# A helical minibinder and its interface with FliT

The starting design was a 63-residue minibinder that laid two helices against a largely helical surface of the protein FliT from Aneurinibacillus. All structures and effects on binding described here were predicted by computation, and none was measured in an experiment.

Target sequence: MYGEKKQNGLKKVLVLTQQLISALQEERYEEIDDLMIKRQQTMDVITQLDTGIDSYLFEQERKRLLPLLENIWECDRKFMDLAQMRKQEASSAIQKIQMSRKLNLSYQQAYSNQDGYYIDQTIGSRKR

Starting binder sequence: MSESESEETREEARKAYRALRAIALAAGKAFRKAIRELVKEAKEIEPEAVKDEAEEVEEVLDQ

Backbone model:
């Protein structure tokens, strides 16, 4: 039956989204790939259920399921906020490491050129 | 070659790229664009020991 199958699919989307939040909170990034695939497959099944359903019945069930949909939307917002936070943390770590590498390369170039290169590169050889 | 760089630093970079890969899978197009901008220099600045993880991020971004 359309309504029961849709409700069960939406409940599964909610559980998978909660599992995604837990994976990000615990930094278990290896779990994200499978969870995202399973969630998309579930959403595809829901889309398939909606295809061919009378528009009146579709809106009736949407109204009945609205509290569940609102829970899913709130959970998805939390997931996206956490993903943004984890992205910023990883980006900052990489930027710090890359900056350190750029400084070390400049330092090594300045010192490795002292025999021949130092004279040639003393003028304007400094890198940022 | 950055042989003076510690293995701890290389592992920290690898973990960060793995995180970005997972987030690129989870995120919409805006996150992917920001992540691509961050990793676009990886081929030039990252040591060989870290390039595999950076390439895995690029593979996800190209999906």
């Amino acid at each position: 039956m359309y309504g029961e199958k849709k409700q069960n699919g939406l409940k599964k989307v909610l559980v998978l989204t909660q599992q995604l939040i837990s994976a990000l909170q615990e930094e278990r990034y290896e779990e994200i790939d499978d969870l995202m695939i399973k969630r998309q497959q579930t959403m595809d099944v829901i889309t398939q259920l909606d295809t061919g359903i009378d528009s009146y019945l579709f809106e009736q069930e949407r109204k009945r399921l609205l509290p569940l949909l609102e829970n899913i939307w709130e959970c998805d917002r939390k997931f996206m906020d956490l993903a943004q936070m984890r992205k910023q943390e990883a980006s900052s770590a990489i930027q710090k490491i890359q900056m350190s590498r750029k400084l070390n390369l400049s330092y090594q170039q300045a010192y490795s050129n002292q025999d021949g290169y130092y004279i040639d590169q003393t003028i304007g050889s400094r890198k940022r | 070659m950055s042989e003076s760089e510690s293995e701890e630093t290389r592992e920290e970079a690898r973990k960060a790229y793995r995180a970005l890969r997972a987030i690129a899978l989870a995120a919409g197009k805006a996150f992917r664009k920001a992540i691509r901008e961050l990793v676009k220099e990886a081929k030039e600045i990252e040591p060989e020991a870290v390039k595999d993880e950076a390439e895995e991020v690029e593979e996800v971004l190209d999906q």

Helix 1 of the binder spanned two parts of the target. On one side, binder Ala19, Ala22, Leu25 and Ala26 lay along target Tyr29, Ile32, Asp33 and Met36, and binder Arg21 formed a salt bridge with Asp33. On the other, binder Thr9, Ala16, Tyr17, Leu20 and Ile23 followed a helical stretch of the target from Arg86 to Ile97.

Helix 2 ran along the same stretch, from binder Phe31, beside target Ala83 and Gln84, to binder Ile45, beside target Gln98, Arg101 and Lys102. In the loop beyond, binder Glu46 and Pro47 also reached Arg101. Each round tested one substitution in the binder against the running best, which was initially the starting design.

## The patch around target Ile97 and Arg101

In round 1, p.Thr9Asp left predicted affinity about the same. Binder Thr9, early in helix 1, had rested against target Ile97. The aspartate kept that contact and added a salt bridge to target Lys96. Among the changes elsewhere, binder Tyr17 lost its hydrogen bond to target Gln98, and binder Glu41 lost its salt bridge to target Lys102. Gains and losses may have cancelled, and the substitution was not kept.

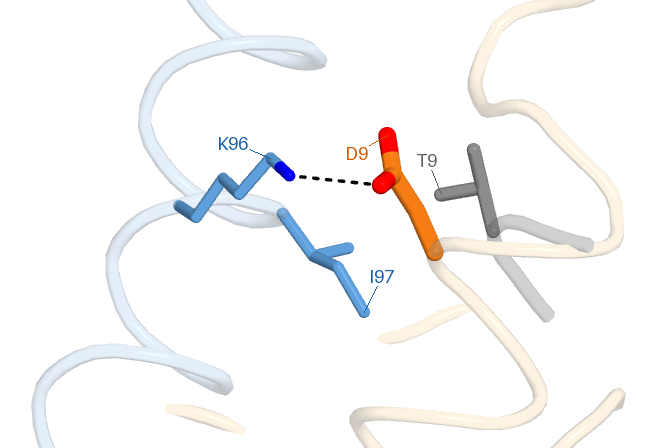
Binder p.Thr9Asp beside target Lys96 and Ile97, with the old side chain in gray, the new one in orange and target residues in blue. These views use one predicted model apiece and draw its polar contacts as dashes; the text counts only contacts that most of the models share.

Round 2 tested p.Glu46Asp, and predicted affinity fell. From the loop after helix 2, binder Glu46 had made a hydrogen bond to target Gln98 and a salt bridge to target Arg101. The variant could not be placed reliably on the target, so its contacts were unknown. Aspartate has the same charge but is shorter by a methylene group, which suggested that reach mattered here. Glu46 stayed.

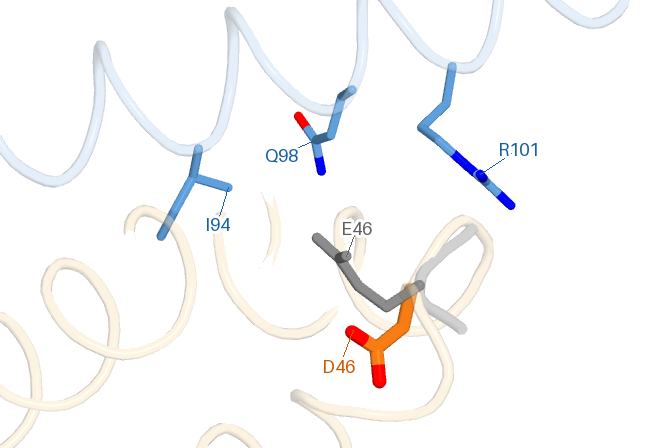
Binder p.Glu46Asp with target Ile94, Gln98 and Arg101.

With p.Ala13Leu in round 3, predicted affinity rose sharply. Binder Ala13, in helix 1, had only grazed target Ile97, whereas leucine packed against it. Nearby, binder Tyr17 and Leu20 lost contact with target Ile94 while binder Ala42 gained it, and Tyr17 gave up its hydrogen bond to target Gln98. Binder Ile23 and Leu25 also reached target Ala83 and Ile32, respectively. The larger hydrophobic side chain probably filled a gap over Ile97, although the wider adjustments may have contributed. This variant became the running best.

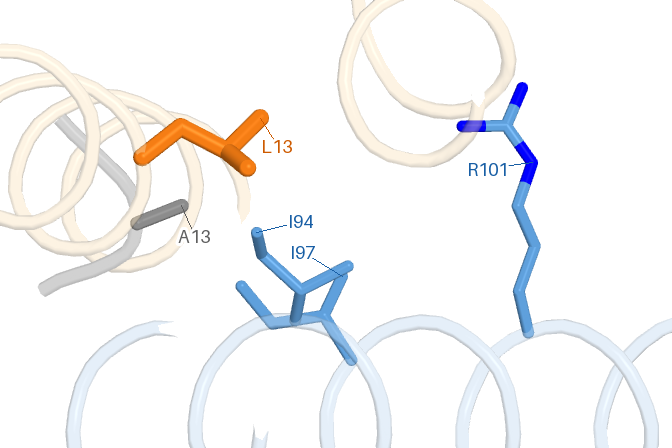
Binder p.Ala13Leu with target Ile94, Ile97 and Arg101.

The p.Glu12Gln substitution of round 4 was predicted to be tolerated, with no clear gain. Glutamate and glutamine at this helix 1 position both made only glancing contact with target Ile97. The charge had no salt-bridge partner on the target, which may explain why removing it mattered little. The running best kept Glu12.

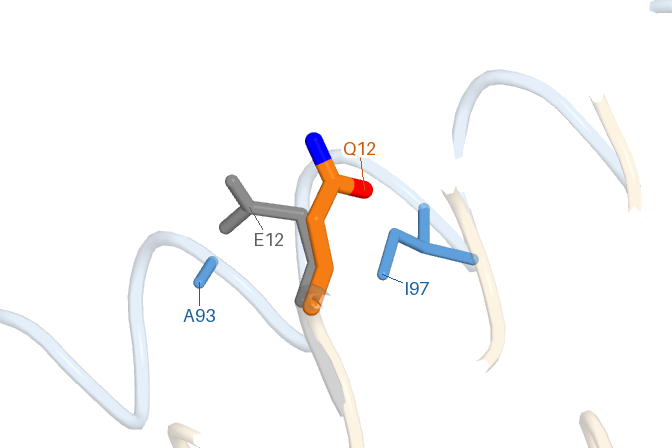
Binder p.Glu12Gln near target Ala93 and Ile97.

## Helix 1 against target Tyr29 and Asp33

Round 5 introduced p.Ala19Tyr, and predicted affinity was much lower. The methyl group of binder Ala19 had sat directly against target Tyr29. No dependable arrangement of the complex emerged with tyrosine in its place. A plausible inference was that the helices approached too closely here to admit an aromatic ring, and alanine was retained.

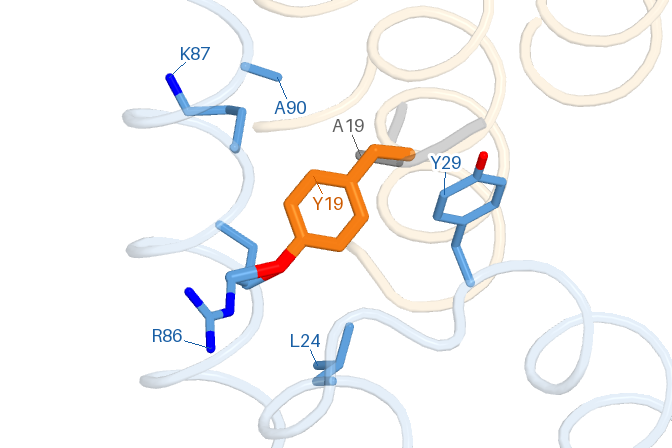
Binder p.Ala19Tyr among target Leu24, Tyr29, Arg86, Lys87 and Ala90.

In round 6, p.Arg21His was predicted to be severely damaging. Binder Arg21 had paired its long, positively charged side chain with target Asp33. Histidine is shorter and mostly uncharged at neutral pH, so it was unlikely to preserve this salt bridge. That explanation remained an inference, because the position of the variant on the target was uncertain. The substitution was discarded.

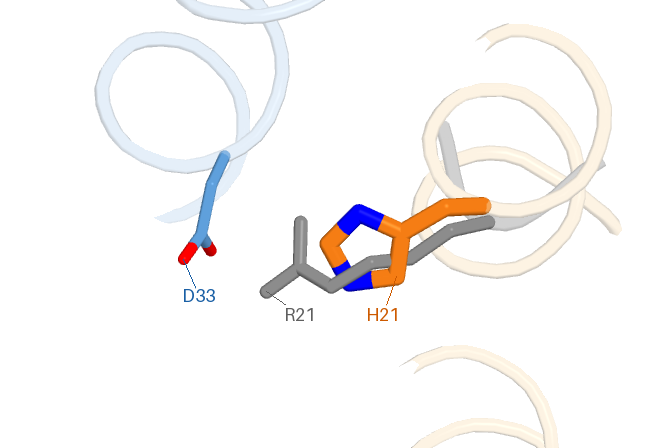
Binder p.Arg21His and target Asp33.

Round 7 made the substitution p.Leu25His, one turn farther along, and predicted affinity fell steeply. Binder Leu25 had lain against target Ile32 and Asp33. Histidine still touched Asp33 and even formed a hydrogen bond to it, but it no longer reached Ile32. Farther away, binder Glu12 replaced Thr9 in contact with target Ile97. The new hydrogen bond apparently did not repay the lost hydrophobic packing, perhaps because polar groups must shed water to enter an interface. Leu25 remained.

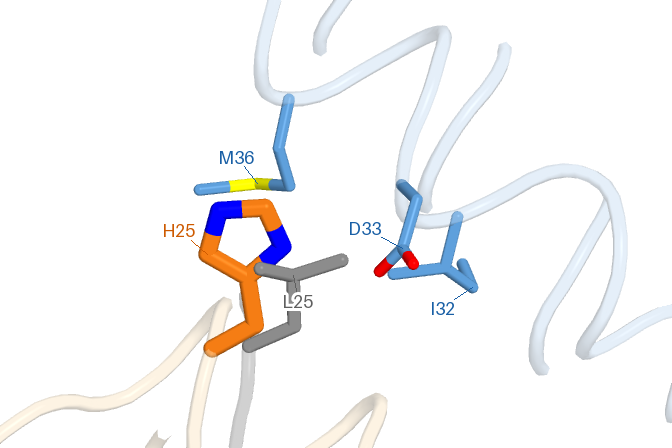
Binder p.Leu25His with target Ile32, Asp33 and Met36.

## The target surface from Met80 to Ile94

For p.Phe31Tyr, tested in round 8, predicted affinity was lower. Near the start of helix 2, binder Phe31 had contacted target Ala83, Gln84 and Lys87 in the running best. Tyrosine held on to Gln84 and Lys87 but lost Ala83. Since the two side chains differ only by a hydroxyl group, that polar addition may have kept the ring from settling against the small, nonpolar alanine. Phenylalanine was kept.

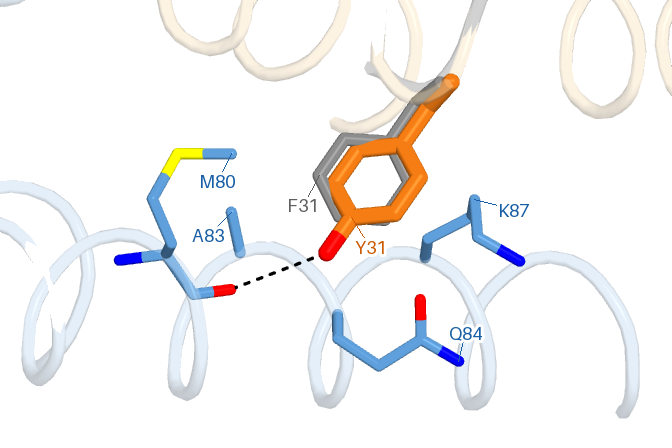
Binder p.Phe31Tyr with target Met80, Ala83, Gln84 and Lys87.

Round 9 brought p.Ala27Lys and a large fall in predicted affinity. Binder Ala27, late in helix 1, had touched target Met80, and lysine did so too. The variant even gained contacts elsewhere, including a salt bridge from binder Glu46 to target Arg101, so the contacts did not explain the result. A long, charged side chain may have been costly to accommodate beside methionine. The running best was unchanged.

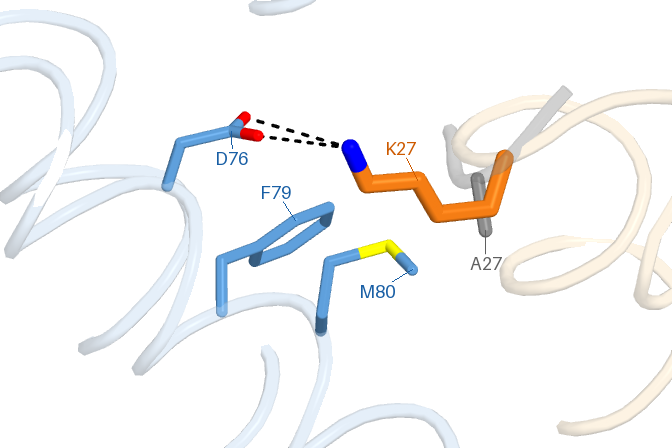
Binder p.Ala27Lys near target Asp76, Phe79 and Met80.

The p.Ala42Tyr substitution in round 10 was predicted to be highly damaging. Binder Ala42, in helix 2, had fitted against target Ile94, whereas the tyrosine variant gave no trustworthy model of the complex. As at binder position 19, a bulky ring probably could not occupy a space suited to a methyl group. It was not carried forward.

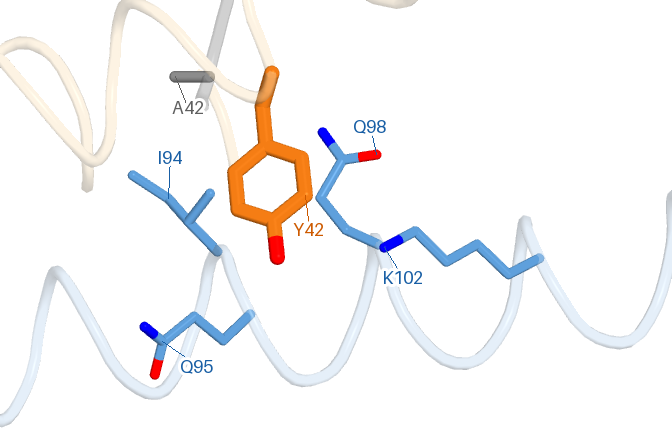
Binder p.Ala42Tyr with target Ile94, Gln95, Gln98 and Lys102.

## Where both binder helices meet target Arg101

Round 11 applied p.Thr9Asp to the running best, which now contained Leu13, and predicted affinity rose. Like threonine, the aspartate lay against target Ile97, but it also formed a salt bridge with target Arg101. Binder Leu20, Phe31 and Ile45 gained contacts with target Lys87, Met80 and Ile94, respectively.

In round 1, the same substitution had paired with target Lys96 and made little difference. The two backgrounds differed only at binder position 13, so the leucine may have seated helix 1 in a way that favored pairing with Arg101. The comparison illustrated how the value of a substitution can depend on its neighbors. Asp9 joined Leu13 in the running best.

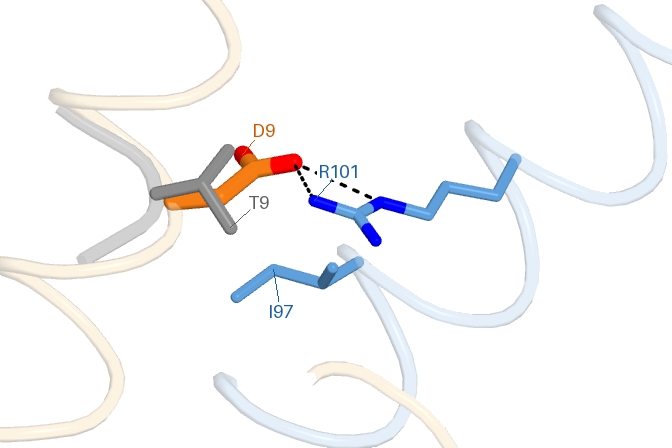
Binder p.Thr9Asp with target Ile97 and Arg101.

When round 12 introduced p.Ile45Gln, predicted affinity fell a long way. Binder Ile45, at the end of helix 2, had nestled among target Ile94, Ile97, Gln98 and Arg101. Glutamine retained the Gln98 contact and a backbone hydrogen bond with Arg101, and it added a hydrogen bond to target Lys102. However, it no longer packed against either isoleucine or Arg101, and the salt bridge from binder Asp9 was among the losses elsewhere. As in round 7, a new hydrogen bond seemed a poor exchange for hydrophobic packing. Ile45 stayed.

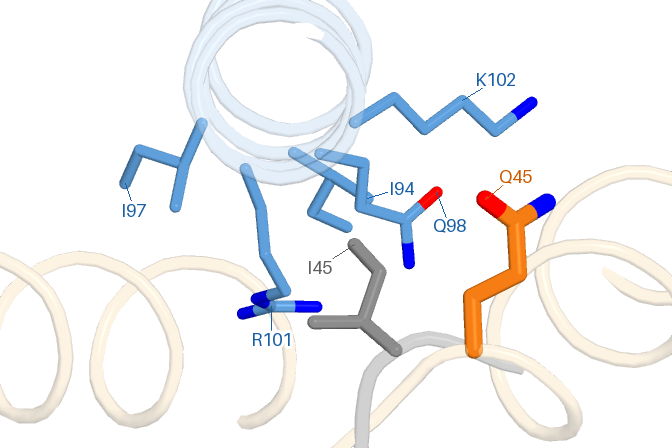
Binder p.Ile45Gln among target Ile94, Ile97, Gln98, Arg101 and Lys102.

## The start of helix 2 and the flanks of helix 1

In round 13, p.Ala30Pro was predicted to be advantageous. Neither alanine nor proline at this binder position made a persistent contact with the target, and the only change elsewhere was that binder Phe31 lost target Met80. The contacts therefore did not account for the gain. Proline restricts the backbone and is often accommodated at the beginning of a helix, so it may have steadied the start of helix 2. Pro30 was carried forward with Asp9 and Leu13.

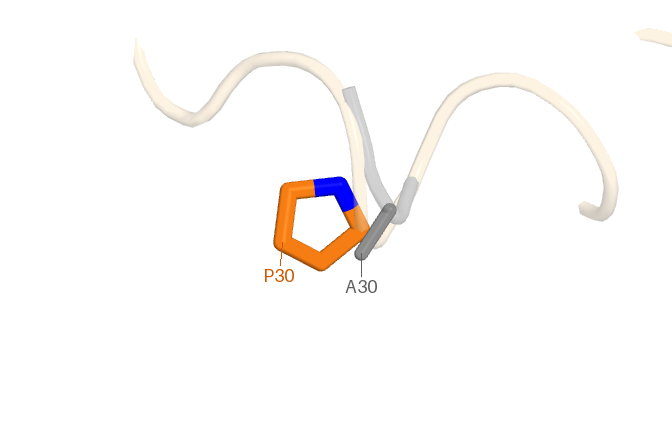
Binder p.Ala30Pro, with no target residue near enough to be drawn.

Round 14 tested p.Ala16Leu, and predicted affinity was essentially unchanged. Leucine lay against target Ala90 and Ile94, just as binder Ala16 had. Binder Pro30 and Phe31 gained contact with target Met80, while binder Leu20 lost target Lys87. This helix 1 site apparently had room for a larger side chain, but the extra bulk reached no new partner. Alanine was retained.

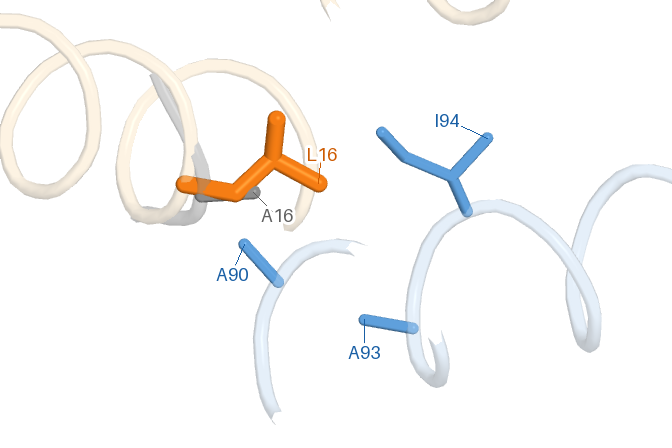
Binder p.Ala16Leu with target Ala90, Ala93 and Ile94.

With p.Ser6Ile in round 15, predicted affinity held about level. Binder Ser6, early in helix 1, had only brushed target Arg101, and isoleucine found no lasting contact with the target. Added hydrophobic surface presumably offered little when it had nothing to cover. The substitution was not adopted.

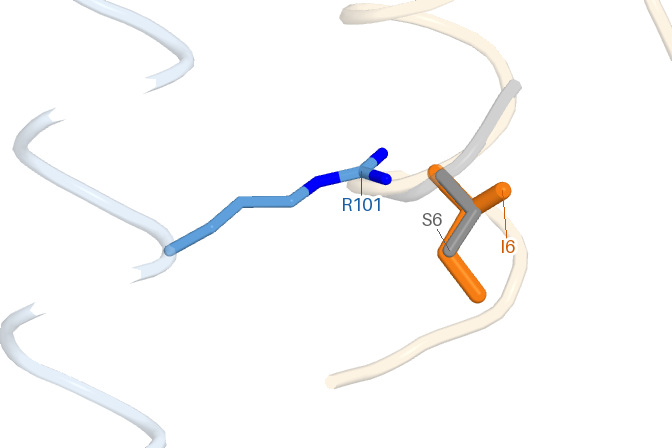
Binder p.Ser6Ile near target Arg101.

In round 16, p.Arg18Lys was predicted to be tolerated, without evident benefit. Both side chains at this helix 1 position merely skimmed target Tyr29. Binder Phe31 regained target Met80, and binder Glu12 lost contact with target Ile97. An exchange that preserved charge at the edge of the interface probably disturbed little, and the running best kept Arg18.

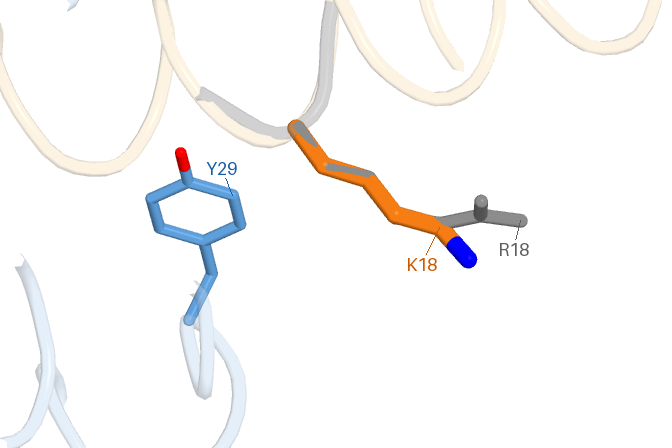
Binder p.Arg18Lys near target Tyr29.

## The interface as a whole

The best design overall carried p.Thr9Asp/p.Ala13Leu/p.Ala30Pro. Its predicted affinity was much higher than that of the starting design, and its interface was modelled with confidence.

Final binder sequence: MSESESEEDREELRKAYRALRAIALAAGKPFRKAIRELVKEAKEIEPEAVKDEAEEVEEVLDQ

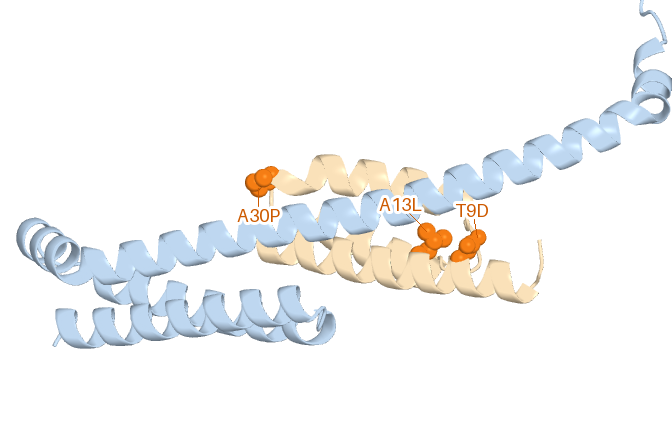
The whole final complex, with the target in pale blue, the binder in pale orange and the side chains that differ from the start as orange spheres.

The predictions favored hydrophobic side chains over the nonpolar parts of FliT: binder Leu13 on target Ile97, binder Ile45 on target Ile94 and Ile97, and binder Phe31 on target Ala83. Leucine was also preferred to histidine at binder position 25, although its contact with target Ile32 did not persist in the final model. Around this packing, they favored complementary charges with sufficient reach, namely binder Arg21 for target Asp33, and binder Glu46 and Asp9 for target Arg101. Asp9 helped only once Leu13 was present. Proline was favored at binder position 30 despite having no steady contact of its own.

The predictions argued against replacing the closely fitted binder alanines with tyrosine at positions 19 and 42 or lysine at position 27. They also disfavored shorter side chains at positions 21 and 46 and more polar ones at positions 25, 31 and 45, even when a hydrogen bond was gained. Binder positions 6, 12, 16 and 18 accepted the substitutions tried, with little change in predicted affinity.